# Redesigning a nanobody against a HigB family toxin

The target, a HigB family toxin from a type II toxin-antitoxin system of Pseudomonadota: MTHIISYGSISAFIKKHPGSKTSLNTWYQLTSKNNFPNYNALKEIFPSADVVKNDKGVSLTVFNIHGNKYRLIAAIHYNRNKLYIREILTHDEYDKGKWKSN

The starting binder, a nanobody numbered sequentially along its chain: QVQLVESGGGLVQAGGSLTLSCVASGRTSRLKTMGWFRQAPGKEREFVAAISLSDGSTNYADSVKGRFTISRDDAKNTVYLQMNSLKPEETAVYYCAAMRIDFLQMEEELYAYWGQGTQVTVSS

Computed backbone of the complex, before any changes:
């Protein structure tokens, strides 16, 4: 089971964007119920997941939420089964790129 | 790899019926769920229906419940969408999609494989 540690609140994003509720709850359920030894195992469950780097060179994983409407950015520690939610953004916020400097 | 090929699209009068087919080929043993999505011109792609390949349970978008039926034929690796009482607003490209997990959800980001689409046009 993957231990999910939130920097940003899933519930806070759902409050601002109610249309994200089902998709974020589904993501949380699938992520917490599974164990991911590596990125390839993650992609078996989340085929749209992608690895990106921020401005400091930190590798982050981006998940599509509710088609292409939202992005969830996480730091994943595969060897410890821990996932840190860094940001949950709209498509437009993600494309603007401010998440890269955080 | 997995290929999904849709067929059965075409022109139909409002109130009419149409059956879509989706044939899966390749490494199909890993597929656990198949479903249908549609995209009308200028609109986002939306969920229509899904079926579990393990137990045959189904899920439908609210807008099609009672009019559309998803079914499967395991011997042919084929999933069908029977569409009855069609409305002009259901004019769209219909896409077959498949997941590697047994999960009857509308989240298109969980579907790993997609067909090319088949056009359905409902005339008034």
């Amino acid at each position: 089971m993957t231990h999910i540690i939130s920097y940003g609140s899933i519930s806070a994003f759902i409050k601002k964007h109610p249309g994200s509720k089902t998709s974020l709850n589904t993501w949380y359920q699938l992520t917490s119920k599974n164990n991911f030894p590596n990125y390839n195992a993650l992609k078996e469950i989340f085929p749209s997941a992608d690895v990106v780097k921020n401005d400091k060179g930190v590798s982050l994983t981006v998940f599509n939420i509710h088609g292409n409407k939202y992005r969830l950015i996480a730091a994943i520690h595969y060897n410890r089964n821990k996932l840190y939610i860094r940001e949950i953004l709209t498509h437009d916020e993600y494309d603007k790129g401010k998440w890269k400097s955080n | 790899q997995v290929q999904l090929v849709e067929s059965g699209g075409g022109l139909v009068q409002a109130g009419g019926s149409l059956t879509l087919s989706c044939v899966a080929s390749g490494r199909t043993s890993r597929l656990k769920t198949m479903g249908w999505f549609r995209q009308a011109p200028g609109k986002e792609r939306e969920f229509v229906a899904a079926i579990s390949l393990s137990d045959g349970s189904t899920n439908y978008a609210d807008s099609v419940k009672g009019r559309f039926t998803i079914s499967r034929d395991d011997a042919k690796n084929t999933v069908y969408l029977q569409m009855n009482s069609l409305k002009p607003e259901e004019t769209a490209v219909y896409y077959c999609a498949a997941m590697r997990i047994d999960f009857l959800q509308m989240e298109e980001e969980l579907y790993a494989y997609w067909g090319q689409g088949t056009q359905v046009t409902v005339s008034s």

The site on the target combines helical residues (S23, T26, L30, E44), a loop (F46, P47, S48) and a strand running into another loop (N64 to G67). The binder meets it mainly through CDR3, which includes every binder position from 100 to 112 discussed here. From CDR1, binder R30 forms a salt bridge with target E44, while the binder's own E44, in the framework, pairs with target K69.

Nothing here is measured; all structures and effects are predictions. Each mutant is built on and compared with the working design, the best one so far.

## CDR3 along the target helices

The first mutant is R100V+Q105E. Binder R100 packs against target E44, forms a salt bridge with it and hydrogen-bonds to the backbone of target K43; Q105 hydrogen-bonds to target T26. The pair likely makes the binder much looser than the working design, and is dropped. No reliable pose emerges. Removing a positive charge and adding a negative one near acidic E44 may hurt, but the effects cannot be separated.

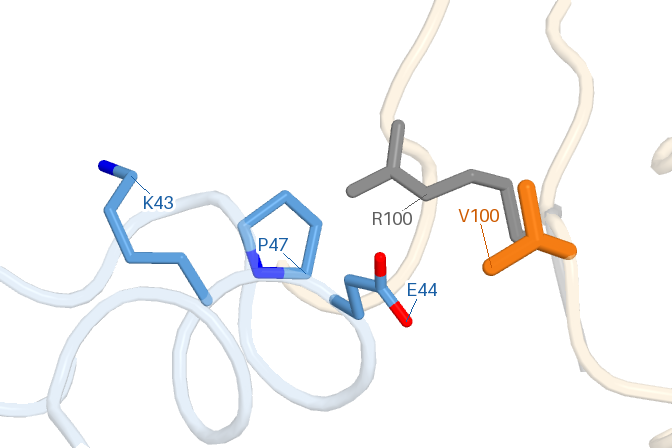
R100V near target K43, E44 and P47, with the old side chain gray, the new one orange and target residues blue. Each close-up shows one of several predicted models, with close polar atoms joined by dashes; a bond that most other predictions lack is treated as absent in the text.

In E107W+Y111V, the outgoing E107 packs on and hydrogen-bonds to target S23, while Y111 only grazes target P47. There is reason to expect stronger binding, and this becomes the working design. W107 spreads over target T22, S23, T26 and H66 and hydrogen-bonds to T26. V111 still just grazes P47, and binder E108 and A112 lose their packing on G67 and P47. The broad indole ring plausibly covers this surface better than glutamate, though V111 may contribute.

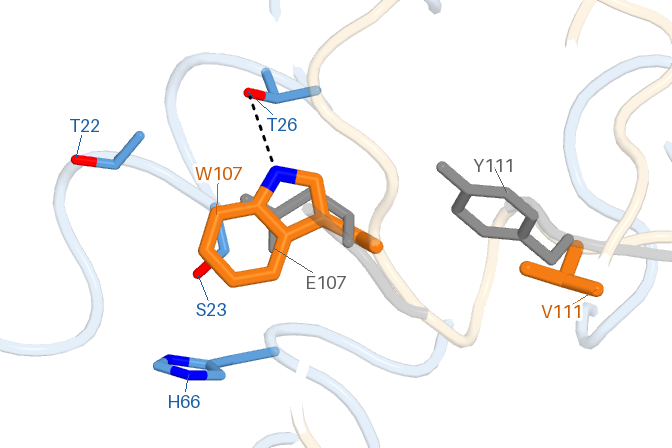
E107W+Y111V with target T22, S23, T26 and H66.

R100F+W107E replaces the arginine at target K43 and E44 and the tryptophan across T22, S23, T26 and H66. It renders the binder far less potent in predicted binding and is discarded. F100 packs on E44 without polar bonds. E107 hydrogen-bonds to S23 and T26 but leaves T22 and H66, suggesting that hydrogen bonds may not make up for lost coverage.

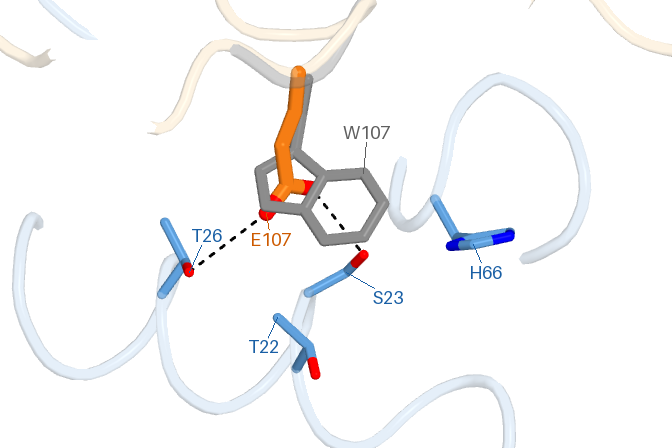
W107E beside target T22, S23, T26 and H66.

L110A+A112L alters L110, which packs on target L30 and F46, and A112, now at the fringe of P47. Following these replacements, the modelled complex is much less stable, so neither is kept. Its pose is uncertain. Alanine may leave the hydrophobic patch unfilled, or leucine may crowd position 112.

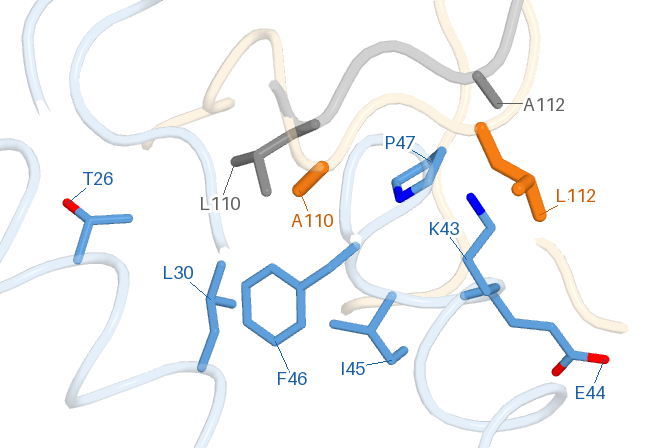
L110A+A112L with target T26, L30 and K43 to P47.

R100L+W107E again changes the binder residues facing target E44 and the surface around T26. This variant's predicted grip is far looser than before, and it is set aside. Unlike its F100 counterpart, it has no dependable pose. An aromatic ring may be better tolerated at 100 than leucine, although the shared W107E could explain much of both losses.

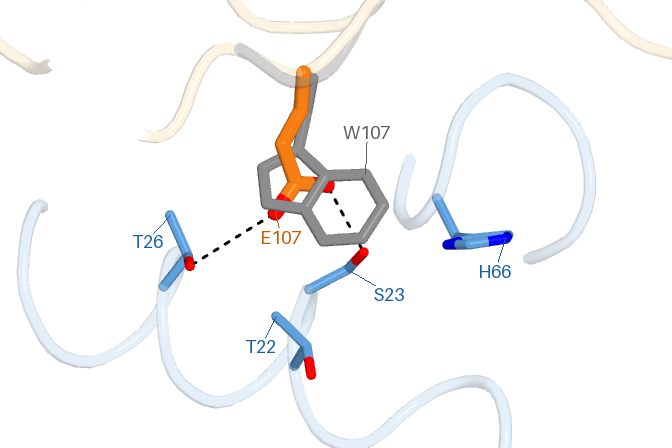
W107E against target T22, S23, T26 and H66.

## The T26 face and the N64 to G67 segment

F103I+E109Y+L110F changes F103, resting on target T26; E109, which packs on target N64 and I65 and hydrogen-bonds to the backbone of H66 and G67; and L110, on target L30 and F46. It likely makes the binder far looser, and the working design stands. The binder cannot be placed with confidence. Adjacent aromatic rings at 109 and 110 may be too bulky, and tyrosine cannot reproduce glutamate's hydrogen-bond geometry.

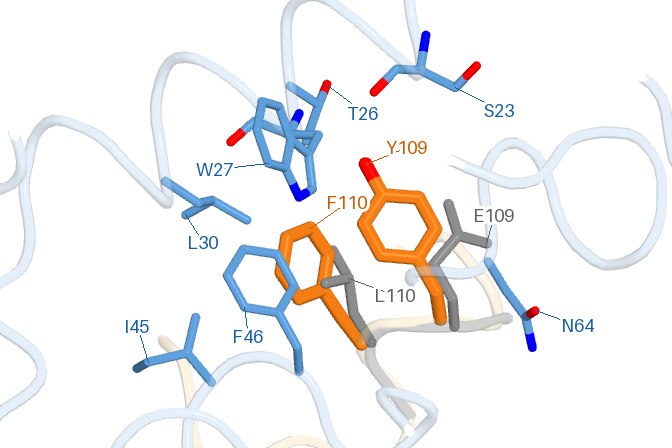
E109Y+L110F laid onto the earlier design's pose, with target S23, T26, W27, L30, I45, F46 and N64.

R100N+F103K replaces the arginine bonded to target K43 and E44 and the phenylalanine on T26. Binding is expected to be weaker, so the mutant is dropped. K103 still packs on T26, but N100 hardly reaches E44. The salt bridge from binder E44 to target K69 and the W107 hydrogen bond to T26 also disappear. Asparagine seems too short here, and lysine may suit its uncharged surroundings poorly.

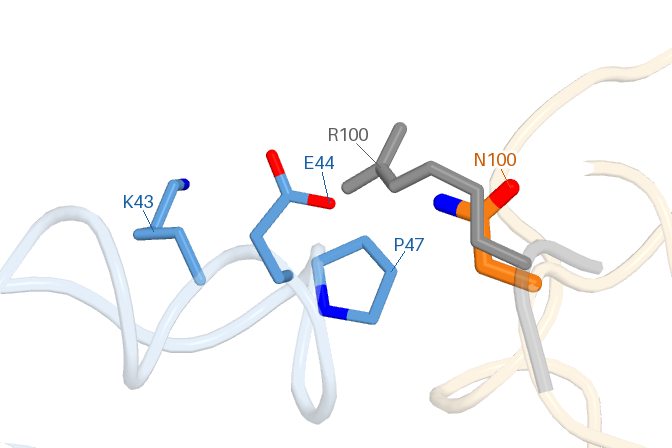
R100N near target K43, E44 and P47.

S29F+F103I pairs binder S29, a CDR1 residue with no persistent target contact, with F103 on target T26. It renders the binder more potent in predicted binding and becomes the working design. F29 makes no lasting contact either, I103 only brushes target T26 and L30, and R100 adds a hydrogen bond to the backbone of target E44. These contacts do not clearly explain the gain.

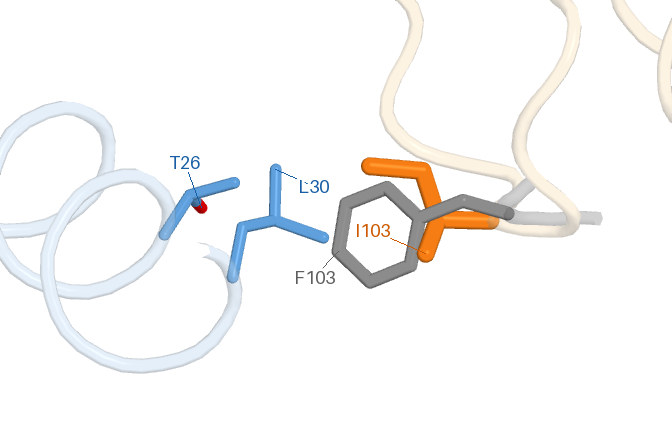
F103I beside target T26 and L30.

In E109H+V111M, the outgoing E109 packs on target N64 to H66 and hydrogen-bonds to the H66 and G67 backbone, while its own backbone bonds to target S48. V111 skims P47. The resulting complex is predicted to be much less stable, and the mutant is discarded. No trustworthy pose is found. Like tyrosine, histidine may fit poorly where a slender, flexible side chain reaches the backbone, though M111 could share responsibility.

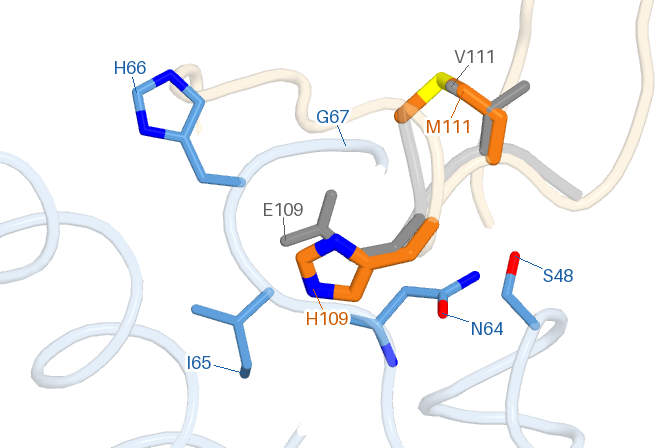
E109H+V111M laid onto the earlier design's pose, with target S48 and N64 to G67.

## The E44 edge and neighboring loops

R100N+E108P changes R100, salt-bridged to target E44 and bonded to the K43 and E44 backbone, and E108, which lightly touches target S48 and G67. The variant's computed grip is looser than before, and it is not kept. P108 packs on G67, but N100 again scarcely meets E44. Lost reach at 100 is a plausible cause.

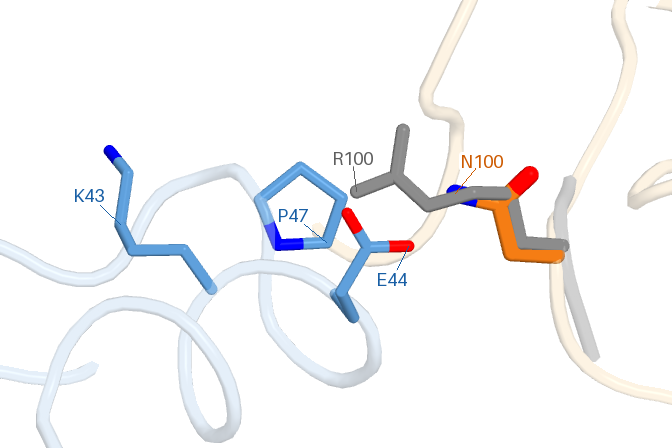
R100N with target K43, E44 and P47.

I103L+E109Q exchanges I103, brushing target T26 and L30, and E109, held against N64 to G67. It likely makes the binder tighter and is carried forward. Q109 keeps the bonds to S48 and G67 and the packing on N64 and I65, leaves H66 and gains a hydrogen bond to target S23. L103 only grazes T26, where Q105 loses its hydrogen bond and W107 its packing. Glutamine's similar shape and added donor group may suit the site, suggesting that 109 need not be charged.

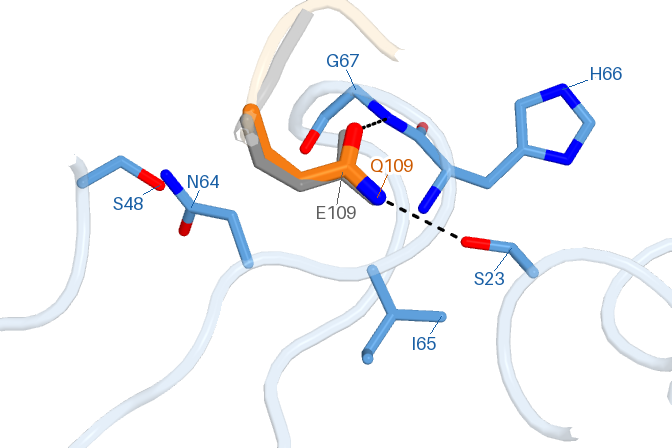
E109Q among target S23, S48 and N64 to G67.

R100N+L103I replaces the arginine at target K43 and E44 and the leucine grazing T26. There is reason to expect much weaker binding, so the working design stays. N100 keeps only a hydrogen bond to the E44 backbone, and I103 grazes T26 as leucine did. Reduced contact with E44 is the more apparent explanation.

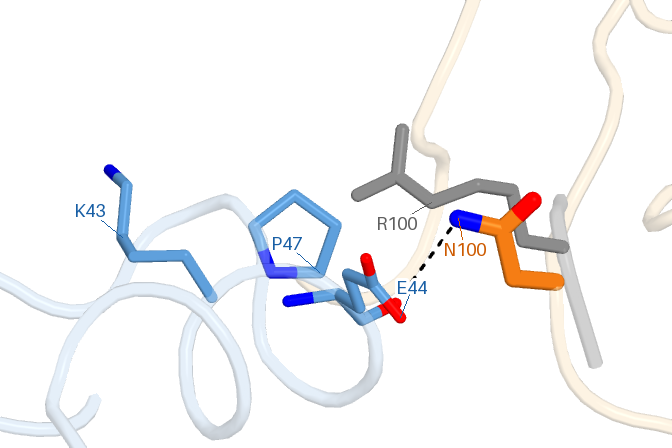
R100N beside target K43, E44 and P47.

## Around target L30

L110F+A112V enlarges L110, on target L30 and F46, and A112, which now packs on target P47. It renders the binder far less potent in predicted binding and is dropped. The pose is again unresolved. With L110A also in a losing mutant, the patch may call for leucine's size and shape, though 110 never changes alone.

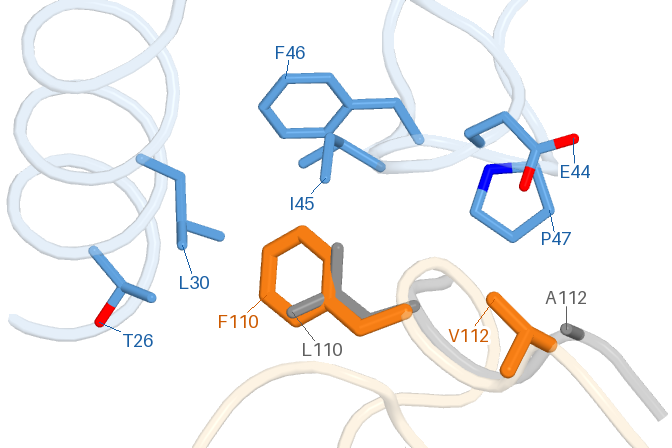
L110F+A112V with target T26, L30 and E44 to P47.

R100N+I101G+L103I changes R100 at target K43 and E44, I101 packed on target L30, and L103 at the edge of T26. The modelled complex is less stable, and the mutant is set aside. N100 packs on E44 and bonds to its backbone, G101 skims L30 and I45, and I103 packs on T26 and L30. Q105 gains packing on T26; W107 shifts from T22 and H66 to T26 and I65; Q109 loses its bond to S23. The loss is smaller than with R100N+L103I alone, so glycine appears to help, perhaps by letting the loop settle.

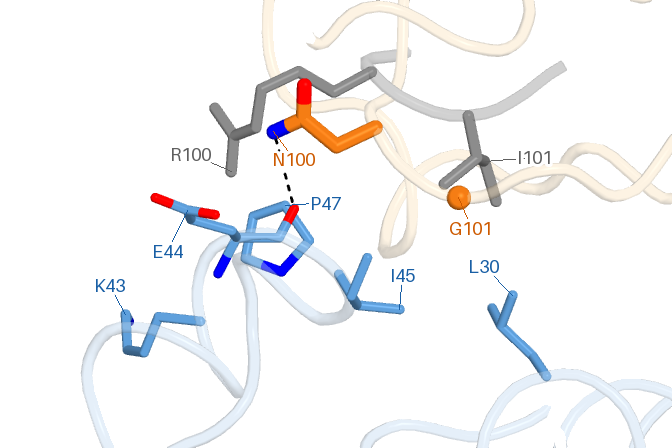
R100N+I101G near target L30, K43, E44, I45 and P47.

I101G+E108P+Q109E changes I101 on target L30, E108 grazing G67, and Q109, bonded to S23, S48 and G67. This variant's predicted grip is tighter than before, making it the working design. E109 gives up S23 but regains packing and a backbone bond at H66, and P108 has no steady contact. G101 skims L30 and I45, L103 now packs on target Q29 and L30, and the backbone of binder D102 bonds to target K33. R100 loses its bond to K43. Glycine's flexibility and proline's rigidity may together reshape the loop to fit the helix.

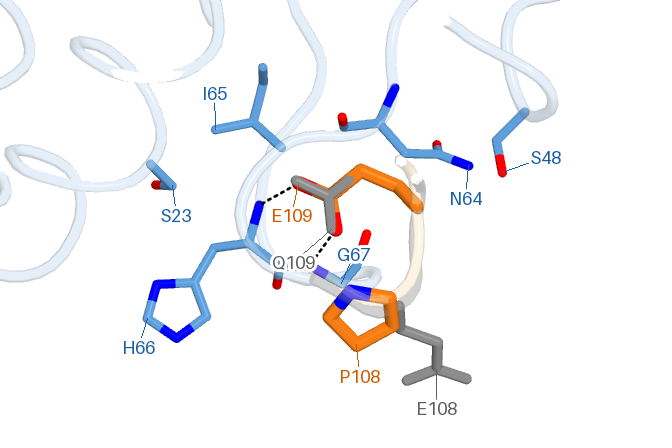
Q109E+E108P with target S23, S48 and N64 to G67.

R100Y+L103I replaces R100, which here packs on target E44 and bonds to its backbone without a salt bridge, and L103, on Q29 and L30. It likely makes the binder tighter and is kept. Y100 packs on E44, and I103 covers T26 as well as Q29 and L30. With no salt bridge left to lose, packing may suffice at 100, though the gain could come from isoleucine's wider contact.

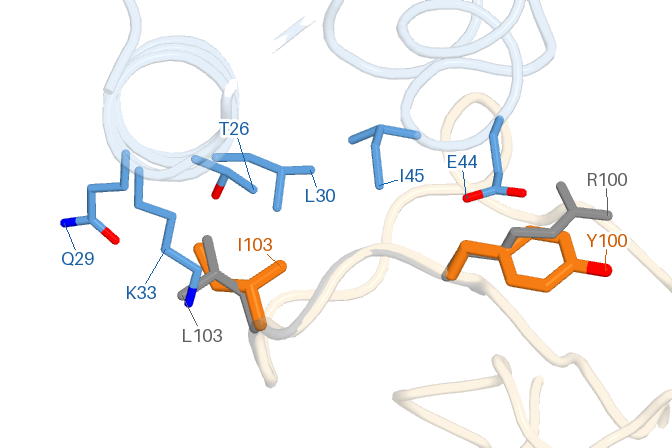
L103I+R100Y with target T26, Q29, L30, K33, E44 and I45.

## What the target wants from a binder

This last mutant is the best overall, with a confidently modelled interface and much stronger predicted binding than the start. It carries S29F+R100Y+I101G+F103I+E107W+E108P+Y111V.

Its sequence: QVQLVESGGGLVQAGGSLTLSCVASGRTFRLKTMGWFRQAPGKEREFVAAISLSDGSTNYADSVKGRFTISRDDAKNTVYLQMNSLKPEETAVYYCAAMYGDILQMWPELVAYWGQGTQVTVSS

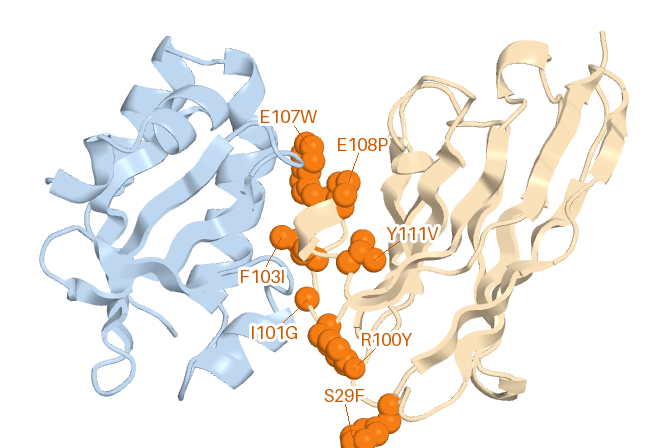
The whole final complex, with the target pale blue, the binder pale orange and side chains that differ from the start as orange spheres.

The predictions favor a binder whose CDR3 covers the target helix with tryptophan at 107, over T22, S23 and T26 and reaching H66, and an aliphatic residue at 103, over T26, Q29 and L30. They favor leucine at 110 against target L30 and F46, and glutamate or glutamine at 109 to bond with the backbone around G67. Glycine at 101 accompanies closer helix contact, including the bond from binder D102 to target K33. Target E44 is served by binder R30 and a large residue at 100: arginine, or tyrosine in the reshaped loop.

The predictions argue against asparagine, valine or leucine at 100, a return to glutamate at 107, rings at 109, resizing 110 and enlarging 112. Every mutant combines replacements, so these preferences for single positions remain inferences.